The starting design is a nanobody against MJ0448, an uncharacterized protein from Methanocaldococcus jannaschii. Every structure and binding effect described here is computed, not measured.

Target: MIKILVDNTAYKKFFAQHGFSALIEINNKRILFDAGQNSITLRENLRLFNEKEGFDYIVLSHGHYDHCDGLKYVIENDLINGKVIAHKDAFLDKYAGNRYIGIDEEIKEYLLKKADLEIIEEPYKIDKDIIVSGYVPREYEYEMEEFQCIKDGKRVKDEVNDDMFLIAKGILITGCSHSGIINVVEYGKKLSEIKGVLGGFHLVGVSDNYLNRIVDYFKSQDFWIMPMHCTGFKALTKLSQLNNFVYGHVGKIIGI

Starting nanobody: QVQLVESGGGMVQPGGSLRLSCAASGFTFSDYRMSWVRRAPGKGPEWVSDISWSGGSTSYADSVKGRFTISRDNAKNTLYLQMNSLKPEDTALYYCARDETWYESGFDYWGQGTQVTVSS

Modelled complex:
């Protein structure tokens, strides 16, 4: 079972916020994929789902605050029962222009010093039905927002090498797809059969030519798509016309 | 109800200093990123600085970097902007804003602003 905990759109009694988080419950494992932007939104949406238990795994799709800083709630309430899985670059100081967009310093310090942190680069199996991608190869052309990070004291371009996805029983879950959504899906196909793709496709601000290529790509696919978060309204209006489109929001439950 | 109330503005000579405050109420202040935004006469809003919920991560526009310092006191629900080495081009109405995202339309609540005037 997959529950959408944080998204820019919410259904009925749930709270919306810029960010992403999903709860995956499968094979007696509770996996938190991202934590959204803040403590209060994650807390309240978990309460509305009547979710009280801690997490056996936490997976960070990448090191941006709108995916990680909801961990304030998780840390302060001792809800980490096992491992935190991330790429090493998730912990870099990250910028969009002049604005810091990385993980909050207190959360970063806790994860690096106190958590049972599993740093990955290669595919990582949680069990036979659950795989975390690791680094996503960039084999297809894509458009990405201009990001920067600090490496060796220098501000450099951030390729977001920490962008990762999770597959649970053929459902691909992505945070923002900063490696490009086609790269995410095509690499996912190498790791598992794909039945559906959900999360942020990061199509906000892309060129019309690129957006049309993404629409054509998904039109030819046998799996459903649930684009959310950073996908963007313009992209949603086009993708919603596809036969395999599913409307996503906080409060959504996906059977698996 | 969310309220943000700025104070500490005034007139100063070039090279002077001011400390702006923003009193927050009606929400859990310590859960949110906060920003200072300014509007100069006849111009649109300009982002000045932001701070993470813990206060551990800060950012500044190039025009103010090295001169302005953002801080917060979560126990007092107060945001601060220490402005040093003030210049005439810093003359603006300064707003405290609750931050949600780093791109346009990223502020969901604003104060009424406090005026800063830098002139000889």
């Amino acid at each position: 079972m997959i529950k959408i905990l944080v998204d820019n759109t919410a259904y009925k009694k749930f709270f919306a916020q810029h960010g992403f988080s999903a709860l995956i419950e499968i094979n007696n494992k509770r996996i938190l994929f991202d934590a959204g932007q803040n403590s209060i939104t994650l807390r309240e949406n978990l309460r509305l789902f009547n979710e009280k238990e801690g997490f056996d795994y936490i997976v960070l799709s990448h090191g941006h605050y709108d995916h990680c800083d909801g961990l304030k709630y998780v840390i302060e309430n001792d809800l980490i029962n096992g491992k935190v899985i991330a790429h090493k670059d998730a912990f870099l100081d990250k910028y969009a222009g002049n604005r810091y967009i990385g993980i909050d310093e207190e959360i970063k310090e806790y994860l690096l010093k106190k958590a049972d942190l599993e740093i990955i680069e290669e595919p990582y199996k949680i069990d036979k039905d659950i795989i975390v991608s690791g680094y996503v190869p960039r084999e297809y052309e894509y458009e990405m927002e201009e990001f920067q990070c600090i490496k060796d004291g220098k501000r450099v371009k951030d390729e977001v090498n920490d962008d990762m996805f999770l597959i649970a029983k053929g459902i691909l879950i992505t945070g923002c797809s900063h490696s490009g959504i086609i790269n995410v899906v095509e690499y996912g196909k190498k790791l598992s059969e794909i039945k559906g793709v959900l999360g942020g496709f990061h199509l906000v601000g892309v060129s019309d030519n690129y957006l049309n290529r993404i629409v054509d790509y998904f039109k030819s696919q046998d799996f459903w798509i649930m684009p959310m978060h950073c996908t963007g309204f313009k992209a949603l209006t086009k993708l919603s016309q596809l036969n395999n489109f599913v409307y996503g929001h906080v409060g959504k439950i996906i059977g698996i | 109800q969310v309220q943000l109330v700025e104070s500490g503005g005034g007139m100063v000579q070039p090279g002077g200093s001011l400390r702006l405050s923003c009193a927050a109420s009606g929400f859990t202040f310590s859960d949110y990123r906060m920003s200072w935004v300014r509007r100069a006469p006849g111009k649109g809003p300009e982002w000045v600085s932001d701070i993470s919920w813990s206060g551990g991560s800060t950012s500044y526009a190039d025009s103010v970097k090295g001169r302005f310092t953002i801080s917060r006191d979560n126990a007092k629900n107060t945001l601060y902007l220490q402005m040093n080495s003030l210049k005439p081009e810093d003359t603006a109405l300064y707003y405290c804003a609750r931050d949600e995202t780093w791109y346009e339309s990223g502020f969901d609540y604003w104060g009424q602003g406090t005026q800063v005037t830098v002139s000889s």

Numbering is sequential along each chain, without an antibody scheme. In CDR1, binder D31 rests on target I40 and pairs with target K72. In CDR2, binder W53 lies against target D69, K72, D104, E106 and I107. In CDR3, binder W102 nestles among target Y65, A96, I101 and F147. Binder D50 and D99 both form salt bridges with target R99. Each design mutates the parent, the best nanobody so far.

## Design 1

The S30D+D50T+W53Y+K65E change is predicted to be roughly neutral for binding. Binder D30 gains a salt bridge to target K72, but T50 gives up the one to target R99. The smaller binder Y53 no longer reaches target E106, and binder D31 releases target I40. Gains and losses may cancel, and the parent stays.

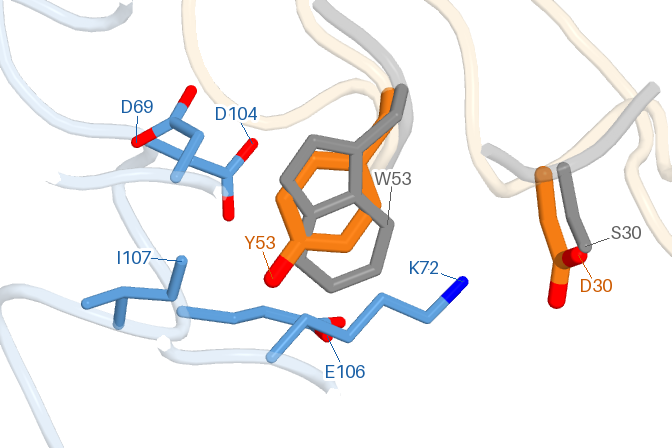
W53Y and S30D near target D69, K72, D104, E106 and I107, with old side chains gray, new ones orange and target residues blue. In every panel, a dashed line is a polar contact in that particular model; only those that persist from model to model count as bonds in the text.

## Design 2

Benchmarked against the parent, S30D+S54H+E100T ranks far lower for predicted binding. In the parent, binder S54 hydrogen-bonds to target D104, and binder E100 to the backbone of target H18. A bulky histidine or short threonine might disturb those bonds, but the variant cannot be placed reliably, so the cause stays open.

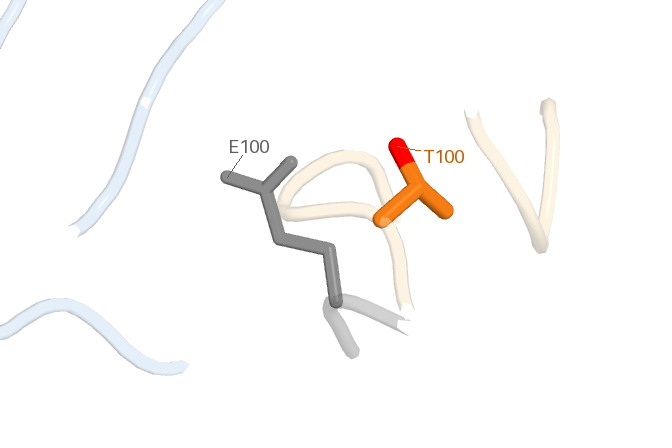
E100T, with the parent overlaid on the new pose and no target residue near enough to draw.

## Design 3

In the model, S30D+D50V+T58Y+Y109S renders the binder stickier toward the target. Binder D30 adds a salt bridge to target K72, placing a second acid beside that lysine. Binder V50 surrenders the bridge to target R99, Y58 only grazes target Y100, and S109 makes no lasting contact. Nearby, binder S52, S57 and S59 gain contacts, suggesting that CDR2 sits better, though no single mutation can be credited. This becomes the parent.

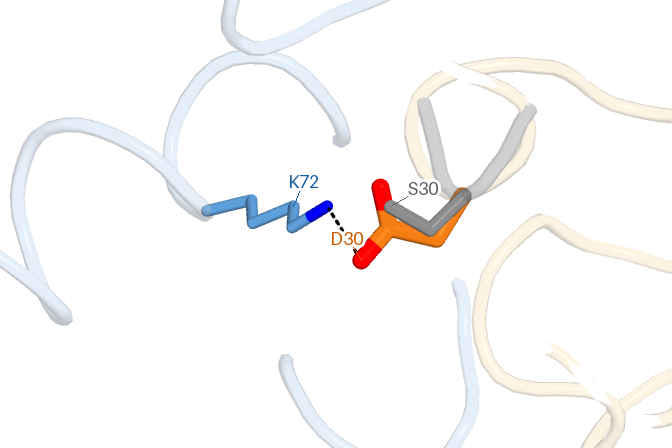
S30D beside target K72.

## Design 4

D31L+R33Y+W53R+W102Y is expected to make the binder far less potent at binding than the parent. All four mutations replace well-connected residues. Binder D31 loses the charge that complements target K72, R53 would bring a like charge toward that lysine, and Y102 offers a smaller ring than tryptophan. With no dependable pose, these remain possible explanations.

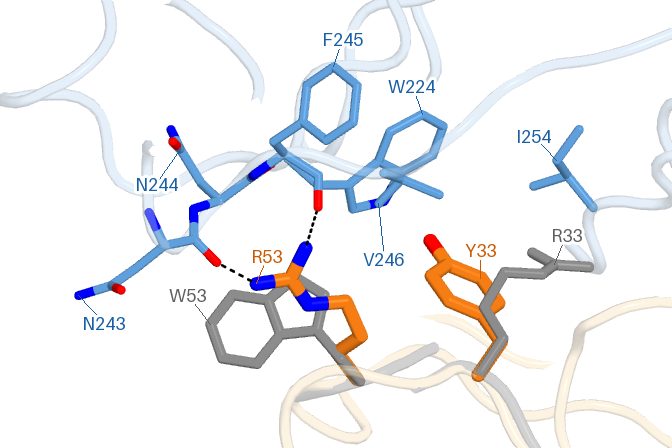
W53R and R33Y, with the parent overlaid on the new pose, near target W224, N243, N244, F245, V246 and I254.

## Design 5

T28E+Y58K+K65E+S109Y is predicted to leave the binder holding the target slightly more tightly. Binder E28 reaches farther than threonine, lying against target I40 and forming a salt bridge with target R43. K65E removes a positive charge near target R155, while binder positions 58 and 109 still make little or no contact. Better charge matching may explain the gain, and all four mutations carry forward.

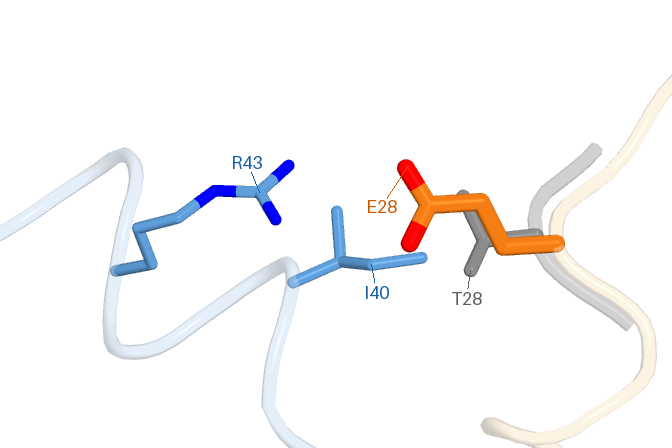
T28E beside target I40 and R43.

## Design 6

Against the target, K58W+R98K+Y103H performs far worse than the parent in the prediction. Of the replaced residues, only binder Y103 makes substantial contact, with target H18 and V204. Binder R98 might support CDR3 from within, but the variant's placement is too uncertain for contacts to explain the drop.

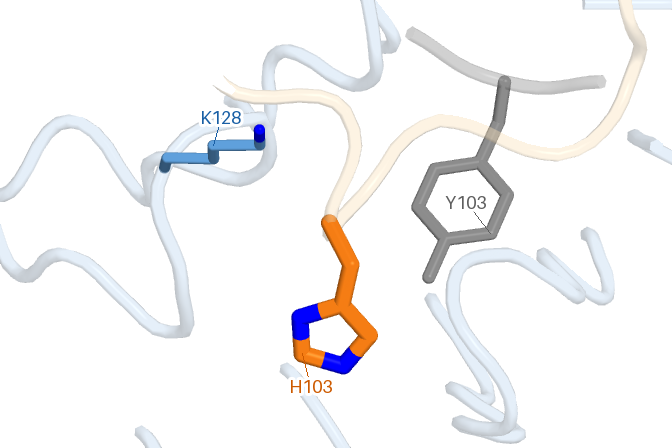
Y103H, with the parent overlaid on the new pose, near target K128.

## Design 7

The K58T+F107Y change slightly hurts predicted binding. Binder F107 rests against target R99, whereas tyrosine only skims it. Binder position 58 stays at the fringe of target Y100. The added hydroxyl at 107 may fit poorly, although the two mutations are not separated here.

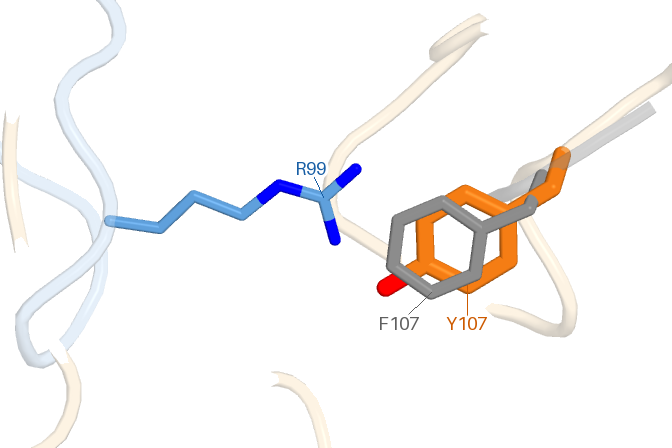
F107Y beside target R99.

## Design 8

Compared with the parent, E28Y+Y32H ranks about equally for computed binding. Binder Y28 keeps contact with target I40 but cannot form the salt bridge to target R43, suggesting that this bridge is dispensable. Binder position 32 touches the target only lightly with either ring. The parent is retained.

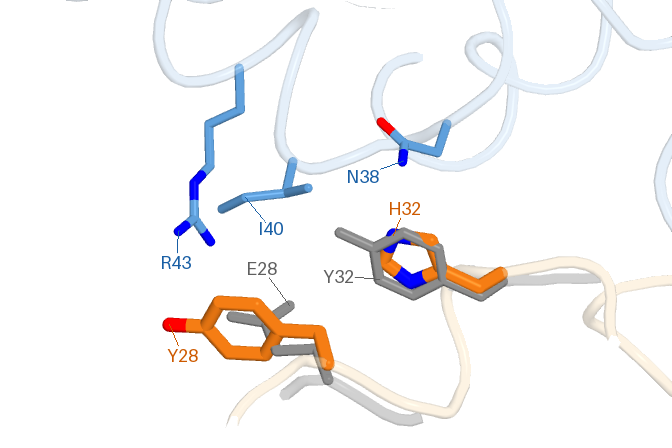
E28Y and Y32H near target N38, I40 and R43.

## Design 9

As modelled, K58T+E100Q renders the binder far less sticky toward the target. Binder Q100 keeps a backbone hydrogen bond to target Q37 but loses glutamate's contacts with target H18 and Y65. Binder T58 has no stable contact, and binder D31 lets go of target N38 and S39. The loosening extends across loops and cannot be assigned to either mutation alone.

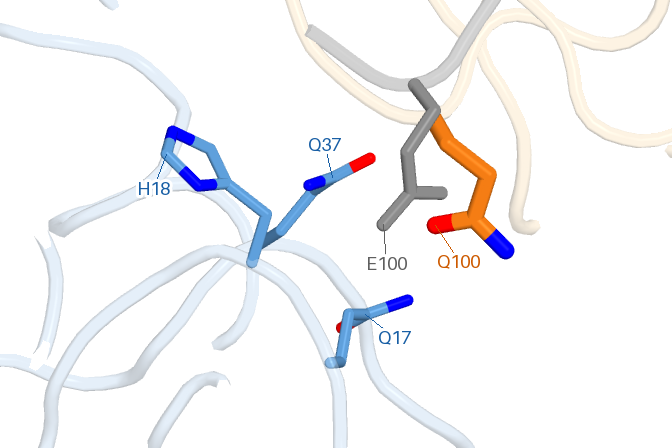
E100Q near target Q17, H18 and Q37.

## Design 10

By prediction, E28Y+K58Y+Y103H makes the binder more potent at binding than the parent. Binder H103 trades tyrosine's packing against target H18 and V204 for a hydrogen bond to target E145, a natural partner for a histidine donor. Binder Y28 keeps target I40 without the bridge to target R43, and binder Y58 remains peripheral. The new bond may help, but Y103H also appears in design 6, so its companions evidently matter. This becomes the parent.

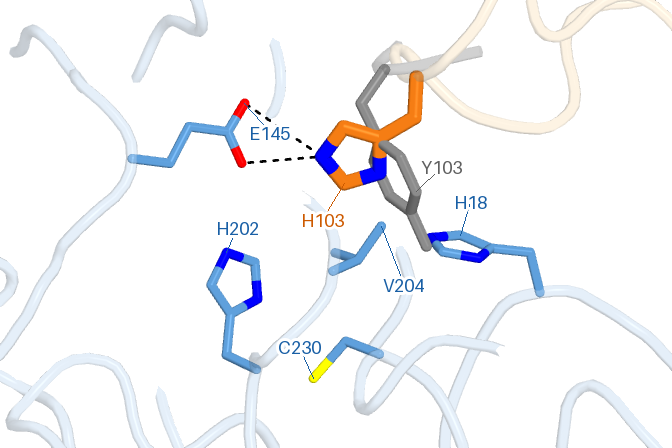
Y103H among target H18, E145, H202, V204 and C230.

## Design 11

E100Q is expected to leave the binder holding the target about as tightly. Binder Q100 exchanges contact with target H18 for a hydrogen bond to target Q17, keeping its backbone bonds to target Q37 and Y65. Binder D99 and W102 lose contacts with target R99, while a repulsion between that arginine and binder R33 disappears. The charge at binder position 100 seems unnecessary here, so design 9's drop probably depends on context. The parent stays.

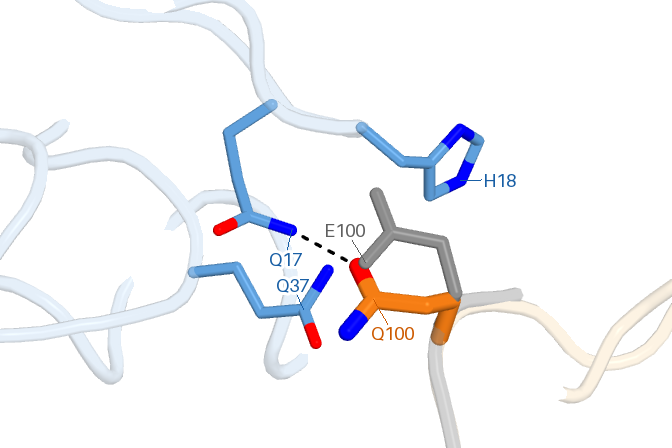
E100Q beside target Q17, H18 and Q37.

## Design 12

Against the target, Y28E+S59A+E65K is computed to perform far worse than the parent. Binder S59 fits against target Y95 and Y100 and hydrogen-bonds to the target backbone at N98 and Y100. Alanine lacks the necessary hydroxyl. Because binder E28 and K65 both occur in earlier parents, S59A is the likeliest cause, though no trustworthy pose confirms it.

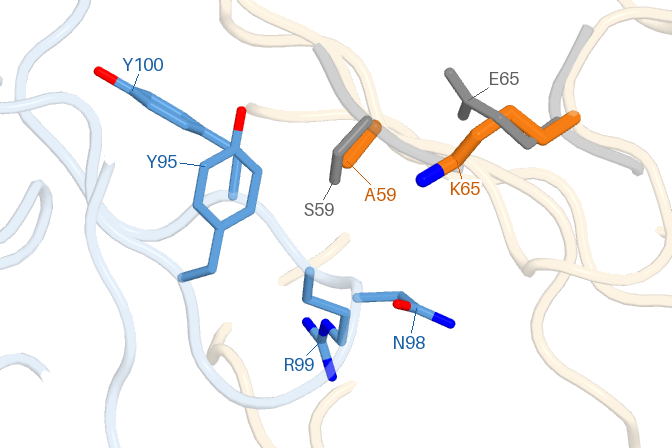
S59A and E65K with target Y95, N98, R99 and Y100.

## Design 13

The Y28E+Y58H+H103Y change hurts modelled binding slightly. Binder E28 regains its salt bridge with target R43, and H58, like tyrosine, just brushes target Y100. Binder Y103 contacts target V204 but loses the hydrogen bond to target E145. This fits a modest preference for histidine at 103 without isolating it.

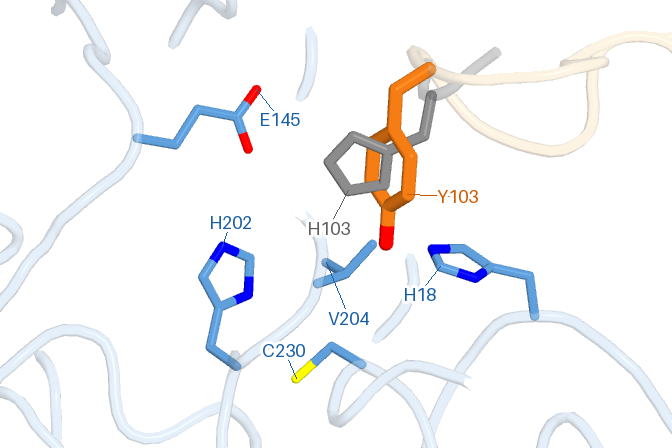
H103Y among target H18, E145, H202, V204 and C230.

## Design 14

Benchmarked against the parent, Y32H ranks about equally for predicted binding. Binder Y32 leans on target I40, whereas histidine merely grazes target N38. Binder D31 also stops packing against target I40 but gains a hydrogen bond to the backbone of target S39, which may compensate. The mutation is not kept.

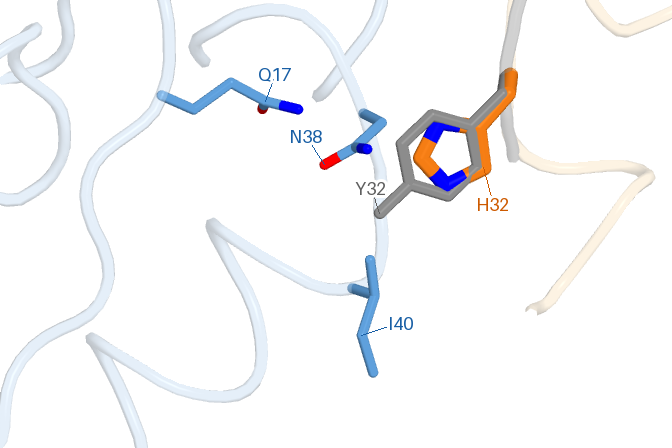
Y32H near target Q17, N38 and I40.

## Design 15

In the model, Y28E+Y32H+S105Y renders the binder about as sticky as the parent. Binder positions 28 and 32 stop covering target I40, and binder D30 and D31 lose their salt bridges to target K72. Binder E28 pairs with target R43, while Y105 loses serine's faint touch on target R99. The contacts do not fully explain why these losses cost so little.

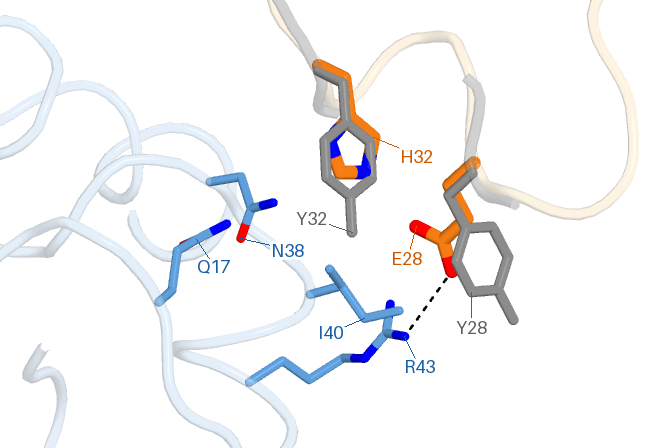
Y28E and Y32H near target Q17, N38, I40 and R43.

## What the predictions favor

Design 10 is the best overall, with far better predicted binding than the starting nanobody. Its net mutations are T28Y+S30D+D50V+T58Y+K65E+Y103H.

Final nanobody: QVQLVESGGGMVQPGGSLRLSCAASGFYFDDYRMSWVRRAPGKGPEWVSVISWSGGSYSYADSVEGRFTISRDNAKNTLYLQMNSLKPEDTALYYCARDETWHESGFDYWGQGTQVTVSS

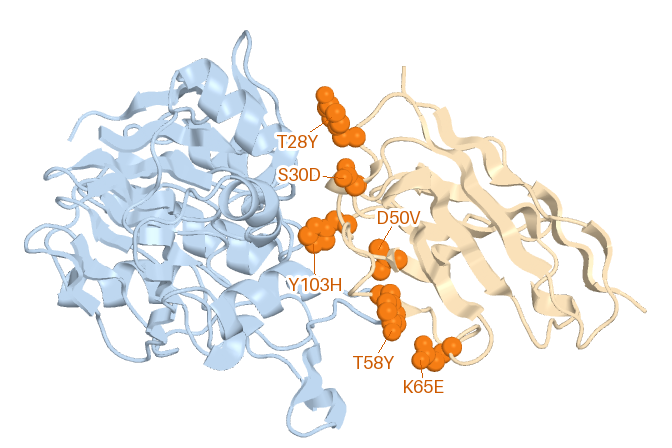
The final complex, with the target pale blue, the binder pale orange and side chains that differ from the start as orange spheres.

The predictions favor large aromatics at binder positions 53 and 102, where tryptophans make the broadest contacts, although tyrosine appears tolerable at 53. Small hydroxyl side chains suit binder 52, 54, 57 and 59, bonding to target D104 and the nearby backbone. Acids at binder 30 and 31 complement target K72, even if those bridges are not indispensable.

The preferred combination also has binder H103 bonding to target E145, binder F107 against target R99, valine at binder 50 and no positive charge at binder 65. There is latitude at binder 28 (tyrosine or glutamate), at 32 (tyrosine or histidine) and, in the final background, at 100 (glutamate or glutamine).

The predictions argue against replacing several central contact residues at once. They also suggest caution with binder S54, S59, R98 and E100, each mutated in a combination that sharply weakens predicted binding.